# Reshaping a minibinder against dihydrofolate reductase

The target is a bacterial dihydrofolate reductase: MSVVLIAALGRNRVIGRDNDLPWRIREDLAHFKQLTLGHTLVMGRKTYDSIGRPLPGRRTVVITRQTEWSTPGVEVAHSLDDALKLADGNDVFVAGGGEIYRLALPSADRLELTEVDQSPAGDVTFPELDPTAWTETAREPHDGFSFVSYVRA

The starting minibinder has 64 residues: MRERMKKAFEKVVASDPEYFAGFSDEKLEEILEEFYEARSHLEGKKVSMRKLEDAAFIFLFLNY

Computed backbone of the complex, before any changes:
Amino acid sequence: MSVVLIAALGRNRVIGRDNDLPWRIREDLAHFKQLTLGHTLVMGRKTYDSIGRPLPGRRTVVITRQTEWSTPGVEVAHSLDDALKLADGNDVFVAGGGEIYRLALPSADRLELTEVDQSPAGDVTFPELDPTAWTETAREPHDGFSFVSYVRA
Amino acid sequence: MRERMKKAFEKVVASDPEYFAGFSDEKLEEILEEFYEARSHLEGKKVSMRKLEDAAFIFLFLNY
């Protein structure tokens, strides 16, 4: 089982959850779909609300403090550790938001980041990375953004 | 709310006509109904057209 953080972030690490999208990059959503299809997605409830339904072809786990929250097609966990146990040895993609990324970063094996060449306004950010703890293994540049893969050093 | 969601959905479809050229009118209507269901929790809430367009963008390109 690998724990993978998947995120799109600006040069200033803004990710823009629960506000207007800071960018509209169709290729990023296609990339997200391609990487996560057939795997388990773990996310906070606010991120789930912004998606609006369980995504087809993926097992969805939502982390929430609300003890009675549920919705069809979603498994509920009340901690990251419980969410990871639910994945049952499959690869896990952590899809946000900012609090969930911070909780998951110590457990992460890989990062799949879309590094957007913008610095938009926003109050939700991806956690700062220790550059000695993460090794870039791939970079696919595009016009205005790059898909970048990291592994734990 | 549905009328505003439909407007947002149609704006996103119109913004990328080549991507959606292979979608029949019937398929797009089916997807729109799924979009309504996915955002049913917005009923009665104040939501800007920008947020509805963002929601439609996410829905269309994450699911199709």

The site combines a hydrophobic patch, including target L21, L29, F32, I51 and L55, with charged residues such as target D20, R24, R26 and R53. The binder's fourth helix lies against the patch, with helices 2 and 3 contributing further contacts.

All structures here are computer models, and all effects on binding are predicted from them rather than measured. Each mutant is compared with the parent, the best design up to that point. Substitutions are always in the binder, and target residues are identified as such.

## K51R

What does arginine do in place of lysine in helix 4?

Prediction: The modelled interface is essentially unchanged, and the parent stays. K51 rests against target N19, whereas R51 forms a salt bridge with target D20. An added charge pair need not bring a net gain.

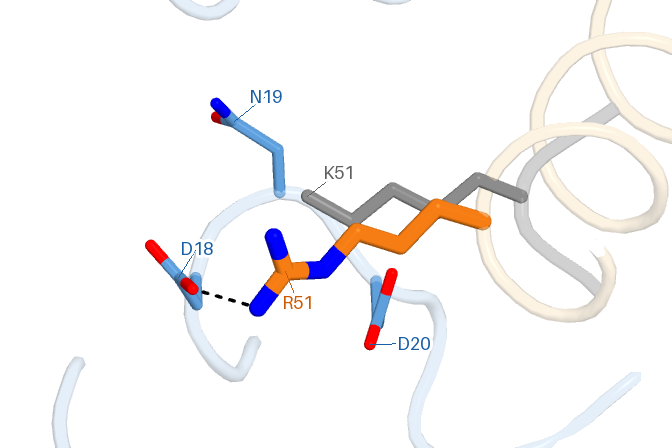
K51R beside target D18, N19 and D20, with the old side chain gray, the new one orange and target residues blue. These views use one predicted model apiece and draw its polar contacts as dashes; the discussion ignores those that don't recur across predictions.

## D54Q + F57Y

How do two changes in helix 4 fare together?

Prediction: The modelled interface deteriorates, so neither is kept. D54 pairs with target R24 and hydrogen-bonds to the target's L21 backbone, while F57 lies against target R24, I25, R26 and L29. The mutant cannot be placed reliably. Either the lost charge or the added hydroxyl could be responsible.

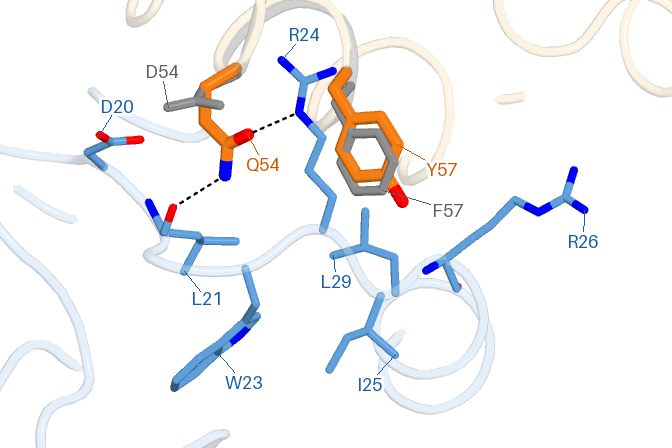
D54Q + F57Y with target D20, L21, W23, R24, I25, R26 and L29.

## H41K

What follows when lysine replaces histidine in helix 3?

Prediction: The modelled interface improves, and H41K joins the parent. H41 only grazes target D49, and K41 has no consistent partner. Binder R39 even loses its hydrogen bond to the target's I51 backbone. The contacts do not explain this gain.

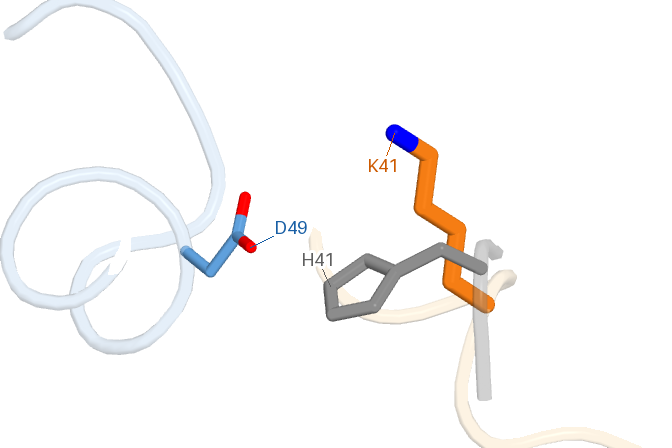
H41K near target D49.

## F57R

How does arginine compare with phenylalanine in helix 4?

Prediction: A large deterioration of the modelled interface leaves the parent in place. F57 fits against target I25 and L29, between target R24 and R26; with R57, the binding arrangement is uncertain. A positive charge probably suits neither the nonpolar surface nor the neighbouring arginines.

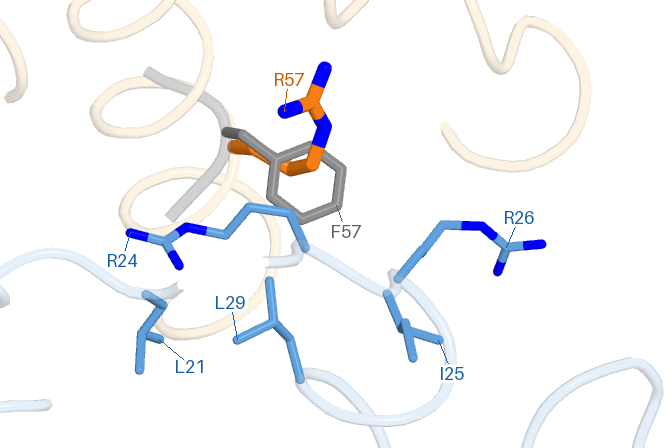
F57R among target L21, R24, I25, R26 and L29.

## Y19T

What is the effect of threonine in helix 2?

Prediction: The modelled interface deteriorates, and Y19 stays. Its ring lies against target R26, which the shorter threonine scarcely reaches. Binder D16 gains packing against that arginine, apparently too little to replace a broad aromatic face.

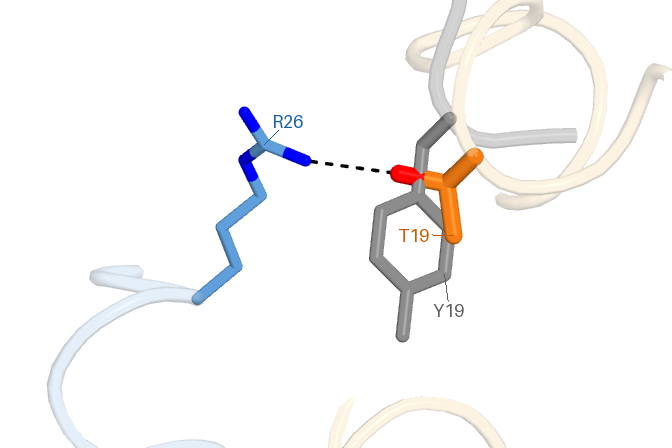
Y19T beside target R26.

## E34W + E53D

What happens when glutamates in helices 3 and 4 both change?

Prediction: The modelled interface deteriorates sharply, and the pair is dropped. E34 forms a salt bridge with target R53, and E53 with target R24. Tryptophan removes one charge and aspartate shortens the other's reach, but the mutant has no dependable placement and the two effects cannot be separated.

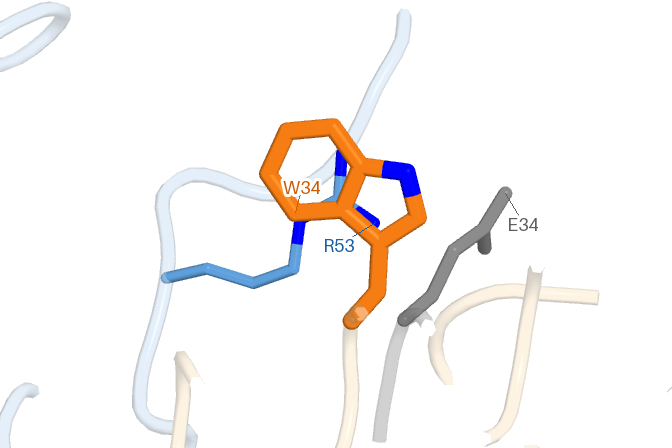
E34W near target R53.

## A38G + F57W

How do glycine in helix 3 and tryptophan in helix 4 combine?

Prediction: Together they make the modelled interface deteriorate, so the parent stands. A38 contacts target R53, while G38 just brushes target G52. W57 keeps the phenylalanine's partners and adds target L21, and binder K41 pairs with target D49. However, binder E53, F61 and N63 lose contacts with target R24, L29 and R53, respectively. The bigger ring may shift the fit, or glycine may loosen its helix.

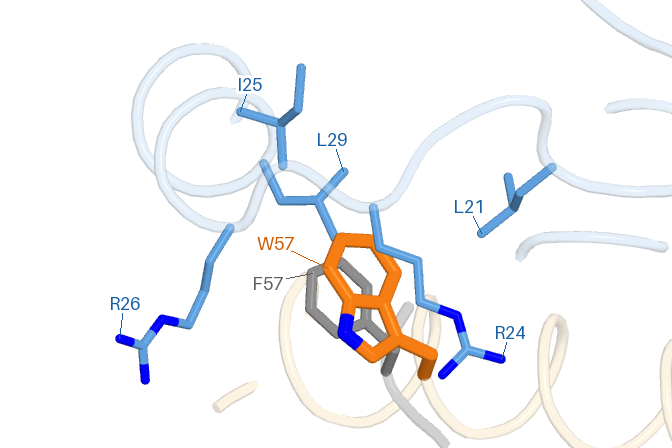
F57W among target L21, R24, I25, R26 and L29.

## R50I + F57L

What do two aliphatic side chains do in helix 4?

Prediction: The modelled interface deteriorates greatly, and both are discarded. R50 has only marginal contact with target R24, whereas F57 nestles against target R24, I25, R26 and L29. The mutant's position is unresolved. Leucine may fill the ring's space poorly, though R50I could also contribute.

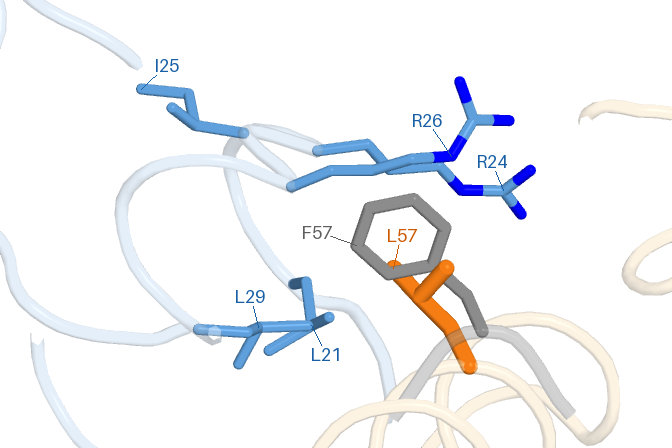
F57L among target L21, R24, I25, R26 and L29.

## F59R + N63I

What comes of changing helix 4 and the terminal loop together?

Prediction: The pair is dropped after a steep deterioration of the modelled interface. Where F59 lies against target R53, R59 brings a like charge close, suggesting repulsion. I63 trades a hydrogen bond to target R53 for packing against it and target P56. Binder A38 also loses touch with target R53. Either substitution could account for the decline.

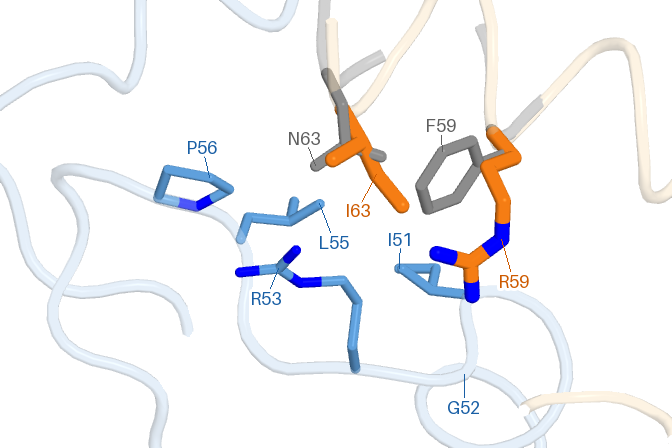
F59R + N63I with target I51, G52, R53, L55 and P56.

## L62I + N63E

How do isoleucine in helix 4 and glutamate in the loop fare?

Prediction: The modelled interface improves, and both carry forward. Like leucine, I62 contacts target L29, F32, I51 and L55. E63 gives up the hydrogen bond to target R53 but forms salt bridges with target K33 and R58, makes a backbone hydrogen bond with that lysine and rests against target P56. Elsewhere, binder K41 pairs with target D49, and binder A38 leaves target R53. The new charge pairs plausibly help, but this mutant isolates neither substitution.

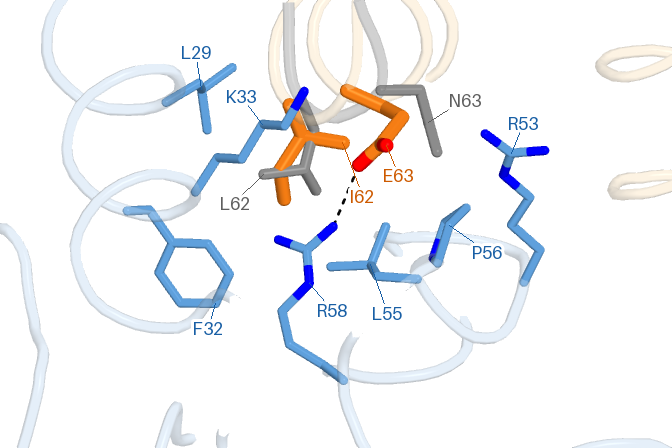
L62I + N63E with target L29, F32, K33, R53, L55, P56 and R58.

## R39L + F59V

What results from leucine in helix 3 and valine in helix 4?

Prediction: The modelled interface deteriorates severely, so the parent remains. R39 hydrogen-bonds to the target backbone at D49 and S50, while L39 finds no lasting contact. V59 hardly reaches target R53, which F59 lies against. Both replacements may be too short, but their shares of the loss are unknown.

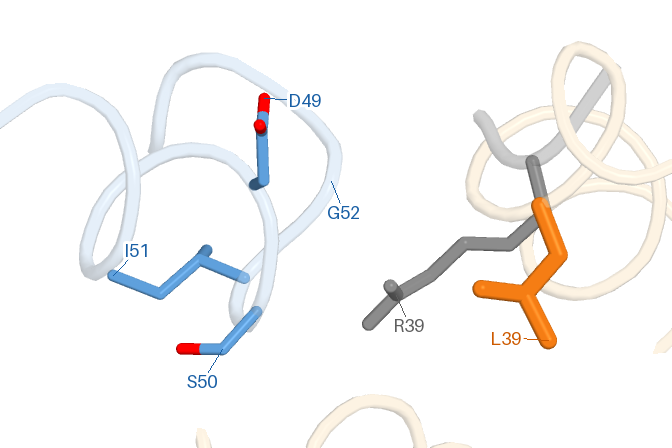
R39L near target D49, S50, I51 and G52.

## Y19E + E34D

How does the binder respond to these acidic replacements in helices 2 and 3?

Prediction: A large deterioration of the modelled interface follows, and neither is kept. The parent sets Y19 against target R26 and pairs E34 with target R53; the mutant cannot be docked with certainty. Although acids can complement arginines, the lost ring or the shorter reach may matter more.

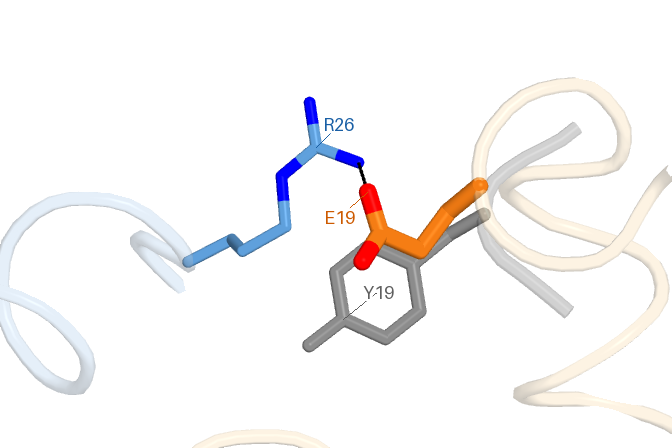
Y19E near target R26.

## E63S

What does serine do in the terminal loop?

Prediction: The modelled interface deteriorates sharply, and E63 stays. S63 touches target P56 and hydrogen-bonds to target R53, but the salt bridges to target K33 and R58 disappear. New backbone hydrogen bonds from binder I62 and Y64 to those residues do not compensate. This single substitution shows that glutamate matters in this parent, probably through its charge and reach.

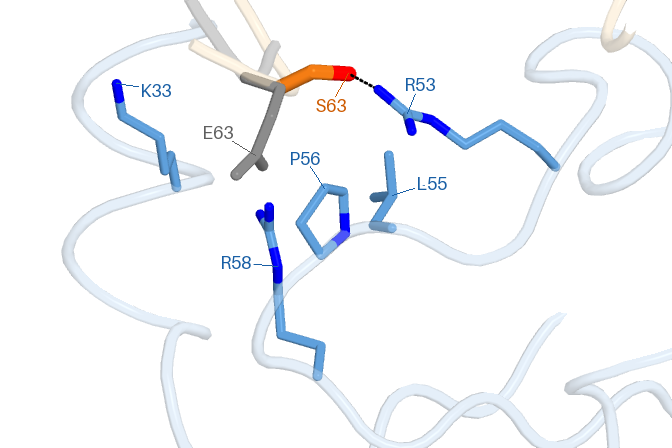
E63S with target K33, R53, L55, P56 and R58.

## R39F

How does phenylalanine compare with arginine in helix 3?

Prediction: The modelled interface improves, making this mutant the parent. R39's hydrogen bonds to the target's D49 and S50 backbone give way to a ring lying against target S50, I51 and G52. Binder A38 regains contact with target R53. A flat ring seems to cover this stretch well, whereas leucine, in R39L + F59V, fails to engage it.

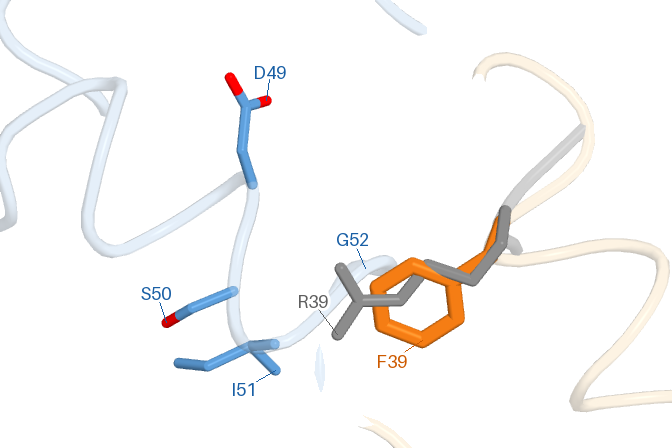
R39F beside target D49, S50, I51 and G52.

## K51R in the current parent

What does this helix 4 substitution do in a different background?

Prediction: The modelled interface holds about level, and K51 stays. Lysine skims target D18, N19 and D20, and arginine skims the latter two, this time without a salt bridge. Binder I58 gains contact with target I51 as binder A38 loses target R53. Position 51 appears peripheral.

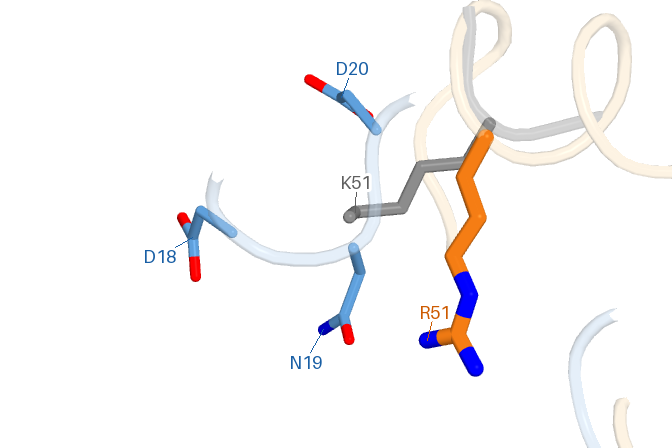
K51R beside target D18, N19 and D20.

## E53Q + Y64F

What is the effect of these substitutions in helix 4 and the terminal loop?

Prediction: Little changes in the modelled interface, so the parent is retained. Q53 loses the salt bridge with target R24, keeping only faint contact. F64, like tyrosine, just grazes target R53. Unless the effects cancel, both that salt bridge and the tyrosine hydroxyl appear dispensable.

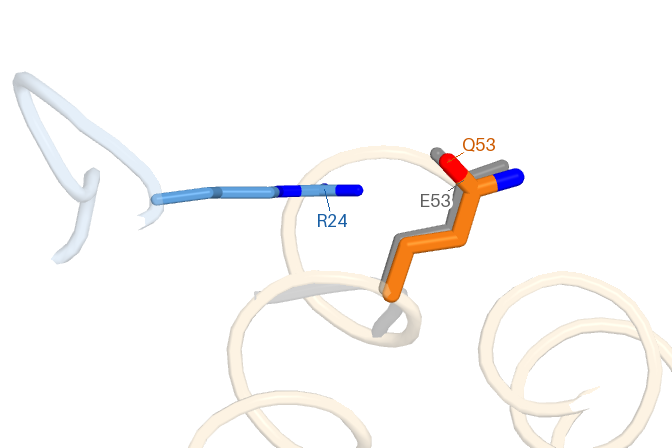
E53Q beside target R24.

## Y19E + E63I

How do glutamate in helix 2 and isoleucine in the loop combine?

Prediction: The modelled interface deteriorates greatly, and both are set aside. Unlike Y19, E19 has no steady hold on target R26. I63 lies against target R53, L55 and P56 but cannot form the salt bridges to target K33 and R58. Binder I62 also loses target L29. The single mutants at 19 and 63 suggest that both substitutions could be costly.

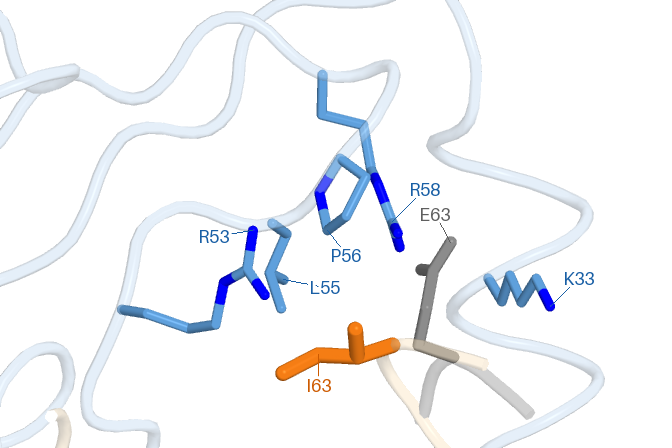
E63I with target K33, R53, L55, P56 and R58.

## Y64Q

What happens with glutamine at the binder's C-terminus?

Prediction: The modelled interface deteriorates, and Y64 stays. Tyrosine's light contact with target R53 is gone in Q64. Next door, binder E63 gains contact with target L55 but loses its salt bridge to target K33. A ring at 64 may help position that glutamate, consistent with phenylalanine being tolerated in E53Q + Y64F.

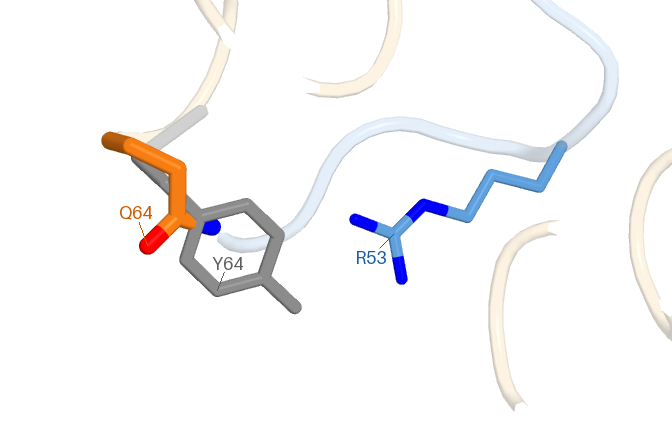
Y64Q near target R53.

## What this target wants from a binder

The best design carries R39F + H41K + L62I + N63E. Its modelled interface improves greatly on the start and is predicted with confidence.

Its sequence is: MRERMKKAFEKVVASDPEYFAGFSDEKLEEILEEFYEAFSKLEGKKVSMRKLEDAAFIFLFIEY

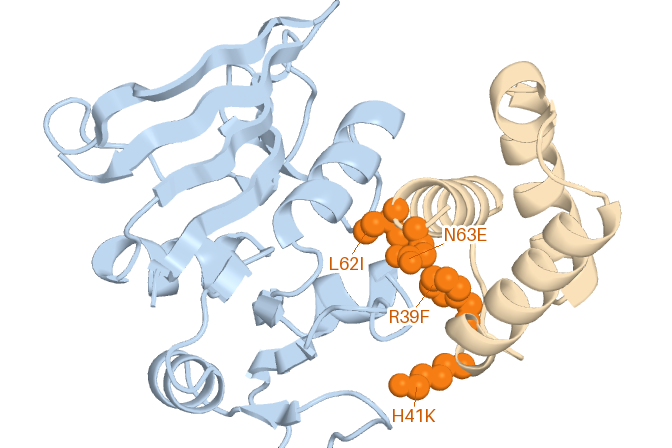
The final complex, with the target pale blue, the binder pale orange and side chains that differ from the start as orange spheres.

The predictions favor a hydrophobic face on helix 4. Binder F57, I58, F61 and I62 together cover target L21, I25, L29, F32 and L55. Every mutant replacing F57 fares worse, although only arginine is tested alone.

Around this core, the models prefer aromatic rings: binder Y19 against target R26, F39 against target S50, I51 and G52, and probably F59 against target R53. A ring at binder position 64 may help indirectly.

The best-supported charge is binder E63, which reaches both target K33 and R58. Binder D16, E34 and D54 pair with target R26, R53 and R24, respectively, though their individual worth is untested. Binder K41 is favored for unclear reasons, while position 51 accepts lysine or arginine and position 53 appears to tolerate glutamine.

The predictions argue against placing positive charge at 57 or, less certainly, 59, exchanging the rings at 19 and 64 for smaller polar side chains, and removing the glutamate at 63.